Student: The target is an RNA 2',3'-cyclic phosphodiesterase from Chloroflexota. Its site spans strands, loops and nearby helices, mixing charged side chains with nonpolar patches.

The target sequence is: MERIRSFIAIQLPPGVKAELAQLQGRLRPGTEAFVKWVEAEGIHLTLKFLGEVETGRIDGVVAAIAASVPGIGPFHLRLAGLGVFPSLARPRVVWVGVEGEVAKLLGLQRSLEVQLKPLGFPAEARAFTPHLTLGRVRERASAQEQRQLGEMVAATQFGTGSDFEVTSVSLMRSQLTPQGAIYSLISEIGL

The starting binder, a nanobody, is: QVQLVESGGGLVRTGGSLRLSCAASGSDLDFLTFKWYRQAPGLQREWIATIASGGNVAYASSVEGRFTGSRENEETVYLYLNNLEPEDTAVYYCEVLDYDIEESYWGQGTQVTVSS

In silico complex, binder last:
């Protein structure tokens, strides 16, 4: 009966989240009015956004995730790079990228797409671009505010951050509130 | 903010056909995924088709072979309803997914009524 707004993600260790919170702190001054900064505890690496999914279909999604992980095993990533989507002139999202065993990450994501397609989640044409969302620009942000954010991000130095091990894939629930999204775990599947 | 308009619903006889459309509007709408749902009176909303940004389509088993989804462009999709039966009577909704901001949006629905 109920539908769950959900996505599939890699969760981050507390130390990595703390590092990202510090970076958010460097970006936050002057931007809080027009950027919704993600709570550091909720920062994650999204593998696939599912939208609203009927509760009766959730077990099938969990099974698809479980079917996607054989042969991958745990792997290492590290934080690398600070950027925006879609452009510095009109940013909508502020993000941090990843480096390391990216071939394994891409292989996991492709395997997930294969398993999810029969369940009604076909692959997107756009290539998967792994990233960690730090903040989202509010819809009513002015063009001047967007330019200010883009200039700030371009001027902010962030090179290579912490290495971390990816050991599981999580199915997450997203609940929208006036203060932002609240994320909760539905299921976690080991690599 | 993304706005969605479904259209193309109506009254048809058993065995008839309709084309539904879902059009998104708003700023910078690229790489959208569209999902079609229906809700018959007294029943739960049911997923029936997904049309990804590249045009890949997946169907629920209840409609596969009779319904065809297609993408006209990045902002508009169609759902072709063929060989309609009274059990296909429902309000048909679209949901659009914006993966860049991890948000989804719903239309208000379009009524399909299949008479015997």
């Amino acid at each position: 009966m109920e539908r769950i707004r959900s996505f599939i993600a890699i969760q981050l260790p507390p130390g990595v989240k703390a590092e990202l919170a510090q970076l958010q702190g460097r970006l936050r001054p002057g931007t809080e009015a027009f950027v919704k900064w993600v709570e550091a505890e909720g920062i994650h690496l999204t593998l696939k956004f599912l939208g609203e999914v009927e509760t009766g279909r959730i077990d099938g999604v969990v099974a698809a995730i479980a079917a996607s992980v054989p042969g991958i095993g745990p792997f290492h990533l590290r934080l690398a790079g600070l950027g925006v989507f879609p452009s510095l002139a009109r940013p909508r999202v502020v993000w941090v990228g990843v480096e390391g065993e990216v071939a394994k990450l891409l292989g996991l994501q492709r395997s997930l797409e294969v398993q999810l397609k029969p369940l009604g989640f076909p692959a997107e044409a756009r290539a998967f671009t792994p990233h960690l969302t730090l903040g989202r620009v509010r819809e009513r942000a002015s063009a001047q505010e967007q330019r200010q954010l883009g200039e700030m991000v371009a001027a902010t130095q962030f090179g290579t951050g912490s290495d971390f091990e990816v050991t599981s894939v999580s199915l997450m629930r997203s609940q929208l509130t006036p203060q932002g999204a609240i994320y909760s775990l539905i299921s976690e599947i080991g690599l | 903010q993304v706005q969605l308009v479904e259209s193309g619903g109506g009254l048809v006889r058993t065995g008839g056909s309709l084309r539904l459309s879902c059009a998104a509007s708003g700023s910078d709408l690229d790489f959208l995924t569209f999902k079609w749902y229906r809700q018959a009176p007294g029943l739960q909303r049911e997923w029936i088709a997904t049309i990804a940004s590249g045009g890949n389509v997946a169907y629920a088993s209840s409609v596969e072979g009779r319904f065809t989804g297609s993408r006209e462009n990045e902002e508009t999709v169609y759902l072709y309803l063929n060989n309609l039966e009274p059990e296909d009577t429902a309000v048909y909704y679209c949901e659009v997914l914006d993966y860049d901001i991890e948000e989804s949006y719903w239309g208000q629905g379009t009524q399909v009524t299949v008479s015997s």

Tutor: Numbering runs sequentially along each chain, without an antibody scheme. Every structure and outcome here is a computed estimate, and none has been measured.

Student: Each step is compared with the best design so far, the incumbent. Where does I101->T, in CDR3, belong: stronger binder, weaker binder or no change?

Tutor: Weaker binder, by prediction. The binder's I101 rests against target R92, while its backbone hydrogen-bonds to target R136. With threonine, no reliable pose emerges. A smaller, more polar side chain may cover the arginine's hydrocarbon stem less well.

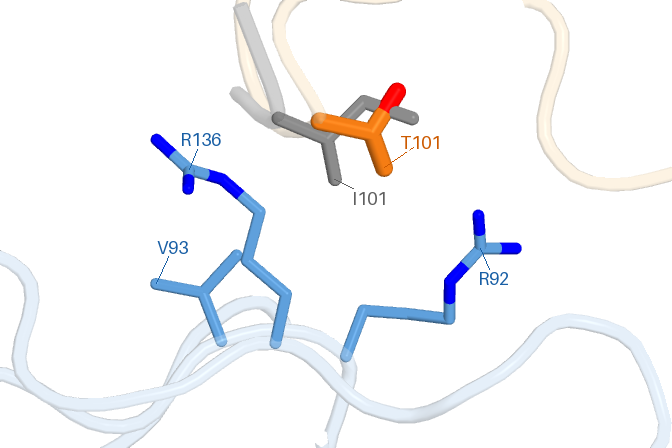
I101->T near target R92, V93 and R136, with the old side chain gray, the new one orange and target residues blue. Only one of the repeated predictions is pictured each time, with dashes for its possible hydrogen bonds; some don't hold up in repeat predictions, and the text doesn't count them.

Student: With S104->Q in CDR3, would the binder hold on more firmly?

Tutor: No, less firmly, the prediction says. Serine only grazes target R5 and F49, yet glutamine leaves the binder's placement uncertain. Its length may be hard to accommodate.

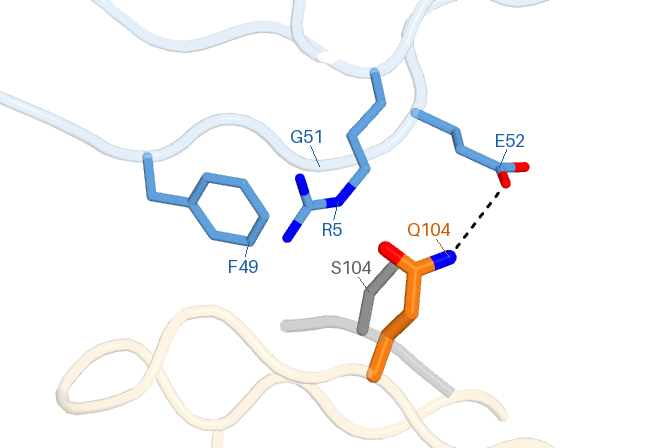
S104->Q beside target R5, F49, G51 and E52.

Student: Would I101->V outcompete the incumbent?

Tutor: Plausibly not; they are predicted to be evenly matched. Valine keeps both the contact with target R92 and the backbone bond to target R136. Since valine is shaped much like threonine, the earlier loss probably reflects polarity more than size.

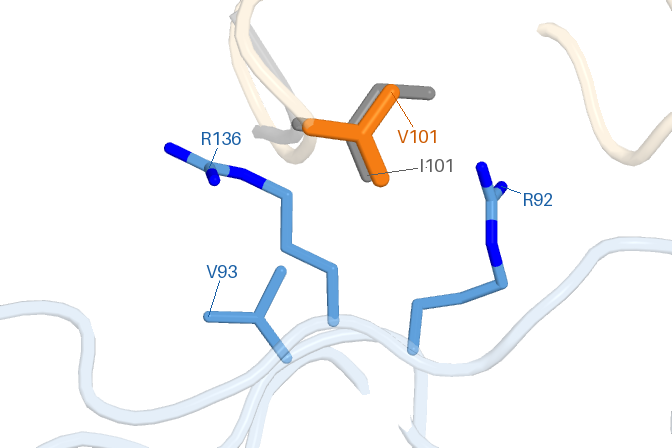
I101->V beside target R92, V93 and R136.

Student: Assume F31->D is introduced in CDR1. Is binding predicted to drop?

Tutor: No, it is predicted to stay level. Phenylalanine lies against target R126, and aspartate keeps that contact while adding a salt bridge. Elsewhere, binder I101 gains contact with target V93, but binder S53 loses a bond to the backbone of target A125. Gains and losses may cancel, and the incumbent stays.

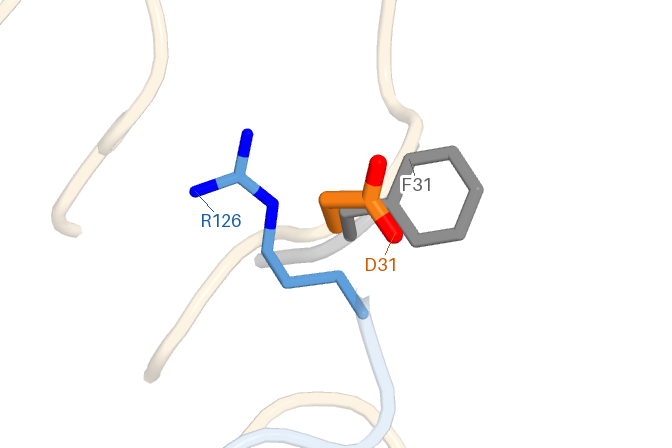
F31->D next to target R126.

Student: How does binding shift, if at all, with D100->E in CDR3?

Tutor: It is computed to shift downward. Aspartate forms a salt bridge with target R126. Glutamate carries the same charge one carbon farther out, yet yields no dependable complex, suggesting that negative charge alone is not enough here.

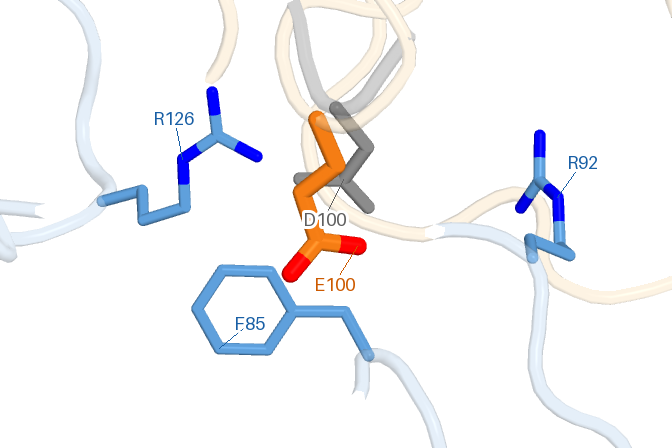
D100->E among target F85, R92 and R126.

Student: Were the binder to carry T33->R in CDR1, how would it fare?

Tutor: Far worse than the incumbent, by prediction. Threonine hydrogen-bonds to target E124. Arginine could in principle pair with that glutamate, but the binder finds no convincing position. There may be room only for a short side chain.

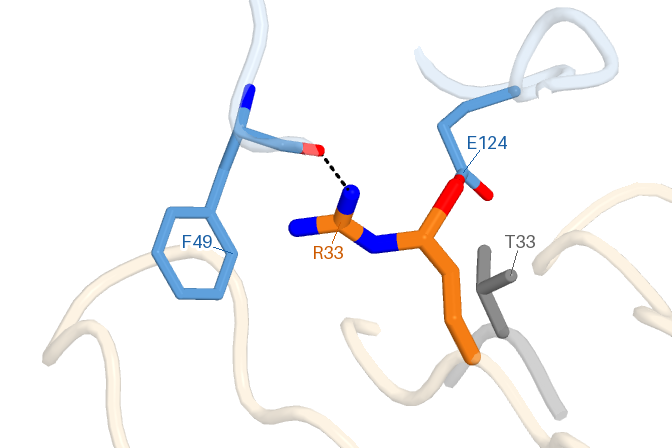
T33->R beside target F49 and E124.

Student: Which bin takes I101->D: stronger, weaker or unchanged?

Tutor: Predicted weaker. Aspartate offers a negative charge near target R92 and R136, yet the pose becomes unreliable. Together with threonine and valine, this suggests that the position needs nonpolar contact, even between arginines.

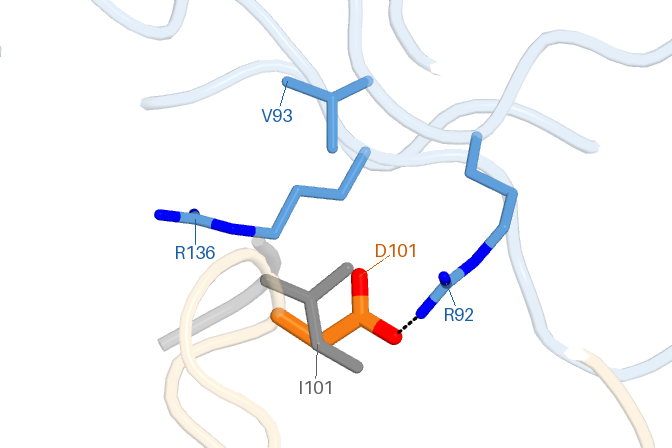
I101->D near target R92, V93 and R136.

Student: Would D100->L give the binder a firmer hold?

Tutor: Yes, a firmer hold is predicted, and this design becomes the incumbent. Leucine gives up the salt bridge to target R126 and nestles against target F85, R92 and V93. Binder F31 also gains contact with target P86, though binder K35, Y37 and E95 lose bonds to the backbone of target E52. Covering the nonpolar patch, a poor job for either acidic residue, apparently outweighs those losses.

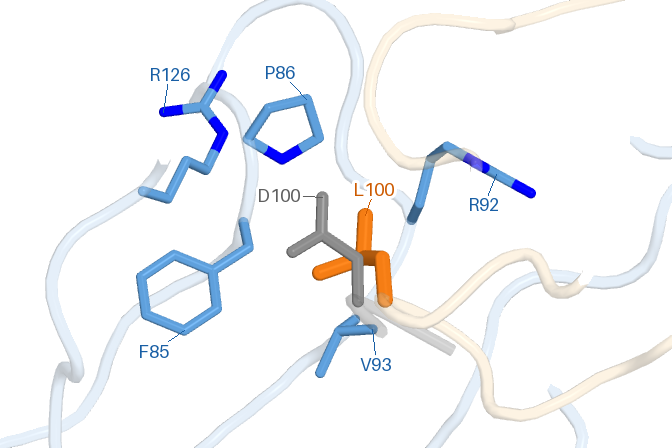
D100->L among target F85, P86, R92, V93 and R126.

Student: With L100 carried forward in the binder, would F31->Q outcompete the incumbent?

Tutor: No, it is predicted to lose by a wide margin. The ring now touches target P86 and R126, whereas glutamine keeps only R126. A new salt bridge from binder D28 to target R90 does not make up the difference. Aspartate may have offset the missing ring with its charge, though that step came before D100->L.

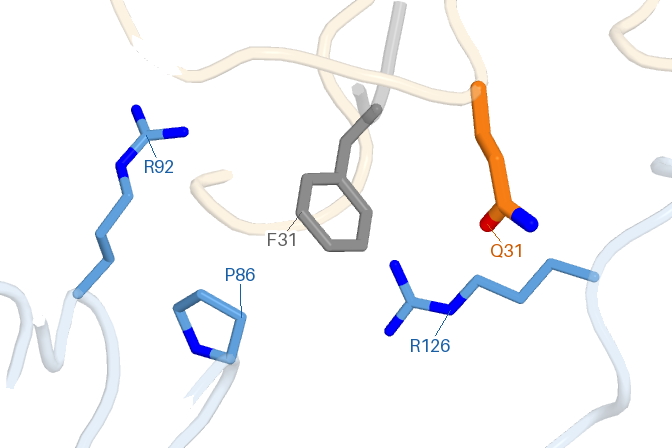
F31->Q near target P86, R92 and R126.

Student: Suppose A58->P goes into CDR2. Is binding expected to drop?

Tutor: Yes, it is expected to drop sharply. Alanine sits against target G120 and P122, and with proline no trustworthy arrangement appears. Proline restricts the backbone and lacks an amide hydrogen, so it may distort this stretch of the nanobody.

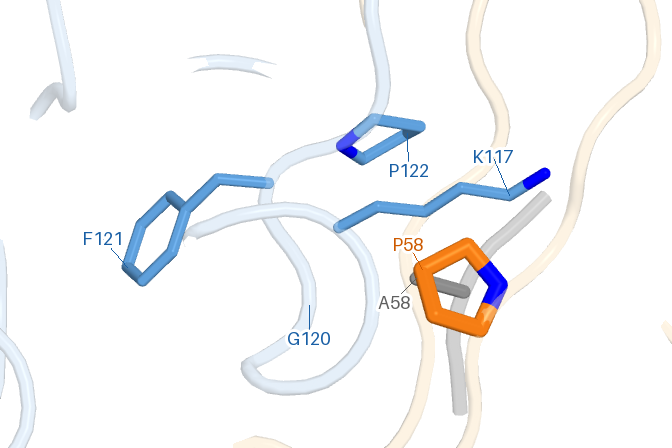
A58->P beside target K117, G120, F121 and P122.

Student: Which way, if any, does S53->I in CDR2 move binding?

Tutor: Far downward, in the prediction. Serine's hydroxyl hydrogen-bonds to target E124 and the backbone of target A125. Isoleucine keeps the bonds made by its own backbone and leans on target E124 and R126, but has no hydroxyl. That loss seems decisive, even though binder K35 and Y37 regain their bonds to target E52.

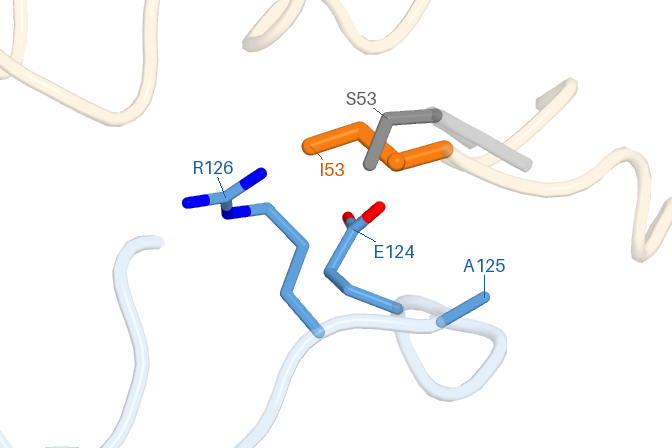
S53->I alongside target E124, A125 and R126.

Student: How would a binder carrying L97->V in CDR3 fare?

Tutor: Likely much worse than the incumbent. Leucine spans target F49 and G51, while the shorter valine reaches only F49. Binder S53 also loses its bonds to target A125. Glycine has no side chain to meet the binder halfway, so leucine's reach probably matters.

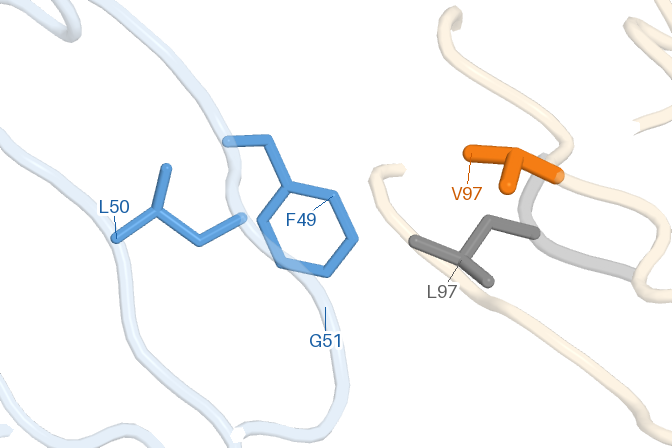
L97->V facing target F49, L50 and G51.

Student: How would you sort S104->N: stronger, weaker or no change?

Tutor: Much stronger, by prediction, making it the new incumbent. Serine has no lasting target contact at this stage, whereas asparagine hydrogen-bonds to target R5 and E52. Its amide can both accept and donate, which suits that pair. Binder K35 and Y37 also recover their bonds to the target E52 backbone, although binder E95 sits near that residue's like charge. Glutamine has the same amide but lost on the starting design, so the shorter length probably counts.

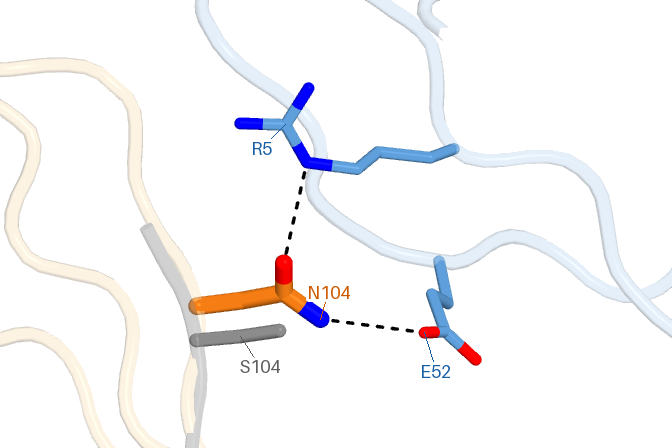
S104->N with target R5 and E52.

Student: The binder now carries L100 and N104. Would adding A58->V tighten its grip?

Tutor: No, the modelled grip is about as firm as before, so alanine stays. Valine retains target G120 and P122 and adds target K117 and P118. However, binder F31 loses target P86, and binder A52 and S53 each lose a contact with target E124. The extra bulk seems to trade one set of contacts for another.

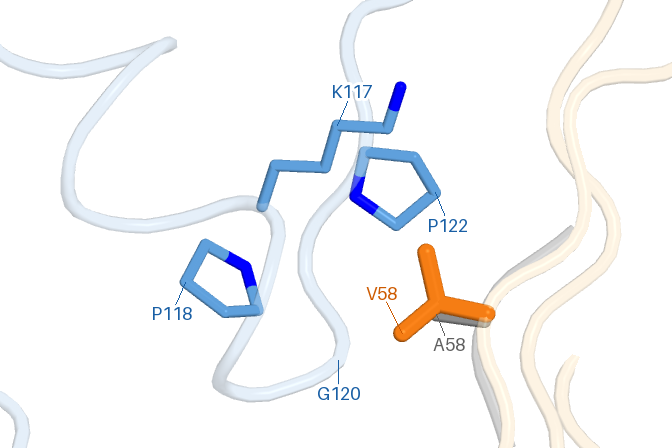
A58->V beside target K117, P118, G120 and P122.

Student: Could L97->Y beat the incumbent to the target?

Tutor: No, it is expected to lose badly. Where leucine fits over target F49 and G51, tyrosine leaves the complex without a clear pose. The ring is plausibly too large, just as valine seems too short.

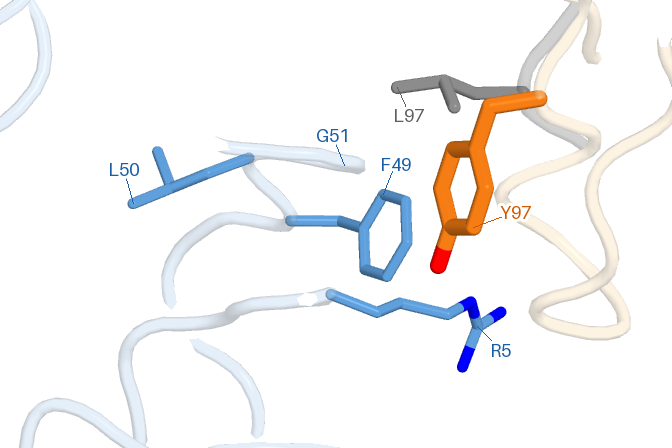
L97->Y near target R5, F49, L50 and G51.

Student: Assume D98->R is made in CDR3. Does predicted binding fall?

Tutor: Yes, it is predicted to fall. Aspartate forms a salt bridge with target R92. Arginine pairs with target E139 instead, but puts a positive charge beside R92, and binder E103 ends up near the negative E139. Binder T33 also loses its bond to target E124. Repulsion and lost contacts probably outweigh the new pair.

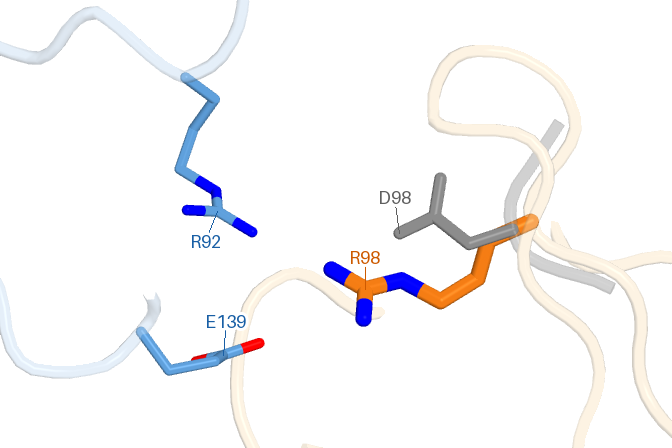
D98->R with target R92 and E139.

Student: Does binding shift with I101->L?

Tutor: It shifts downward in the prediction. Leucine keeps the contact with target R92 and the backbone bond to target R136, so the local contacts don't explain the loss. Elsewhere, binder D28, F31 and T33 lose contacts with target R92, P86 and E124, respectively. Branching close to the backbone, shared by isoleucine and valine, may help seat the loop, provided the side chain is nonpolar.

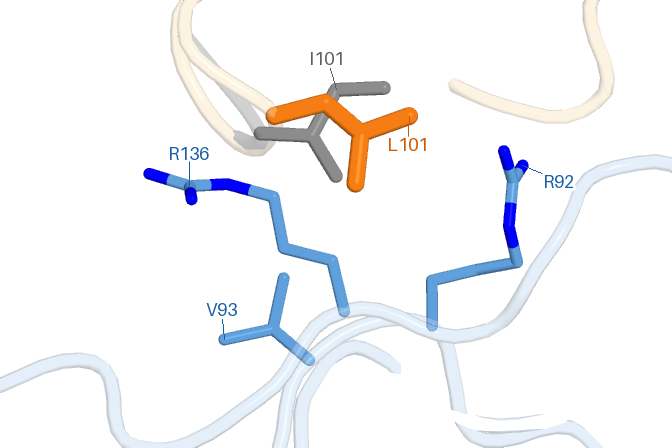
I101->L beside target R92, V93 and R136.

Student: Which design is best overall?

Tutor: The one carrying D100->L/S104->N, which is predicted to bind far better than the start and has a confidently modelled interface.

Its sequence is: QVQLVESGGGLVRTGGSLRLSCAASGSDLDFLTFKWYRQAPGLQREWIATIASGGNVAYASSVEGRFTGSRENEETVYLYLNNLEPEDTAVYYCEVLDYLIEENYWGQGTQVTVSS

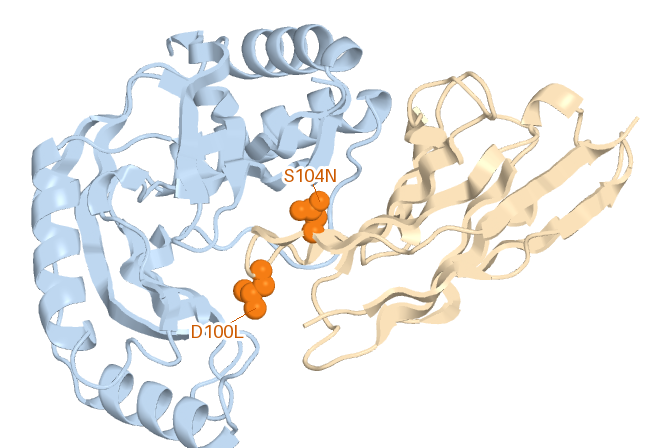
The whole final complex, with the target pale blue, the binder pale orange and the D100->L/S104->N side chains as orange spheres.

Student: So what does this target want from a binder?

Tutor: The predictions favor a CDR3 that combines closely fitted nonpolar side chains with short polar ones. On the binder, that means leucine at 100 for the target's F85, R92 and V93 patch, leucine at 97 over target F49 and G51, and isoleucine or valine at 101. They also favor asparagine at 104 to link target R5 and E52, and aspartate at 98 facing target R92. Binder E102 contacts target T46, F49 and R136, though no edit tests it.

In the other binder loops, they favor the small hydroxyl residues T33 and S53 at target E124, phenylalanine at 31 once L100 is present, and alanine or valine at 58.

They disfavor polar residues or leucine at binder position 101, valine or tyrosine at 97, glutamine at 31 or 104, isoleucine at 53, proline at 58, and arginine at 33 or 98. Although the site is rich in charges, offering an opposite charge is not enough to improve predicted binding; the side chain's size and shape must fit as well.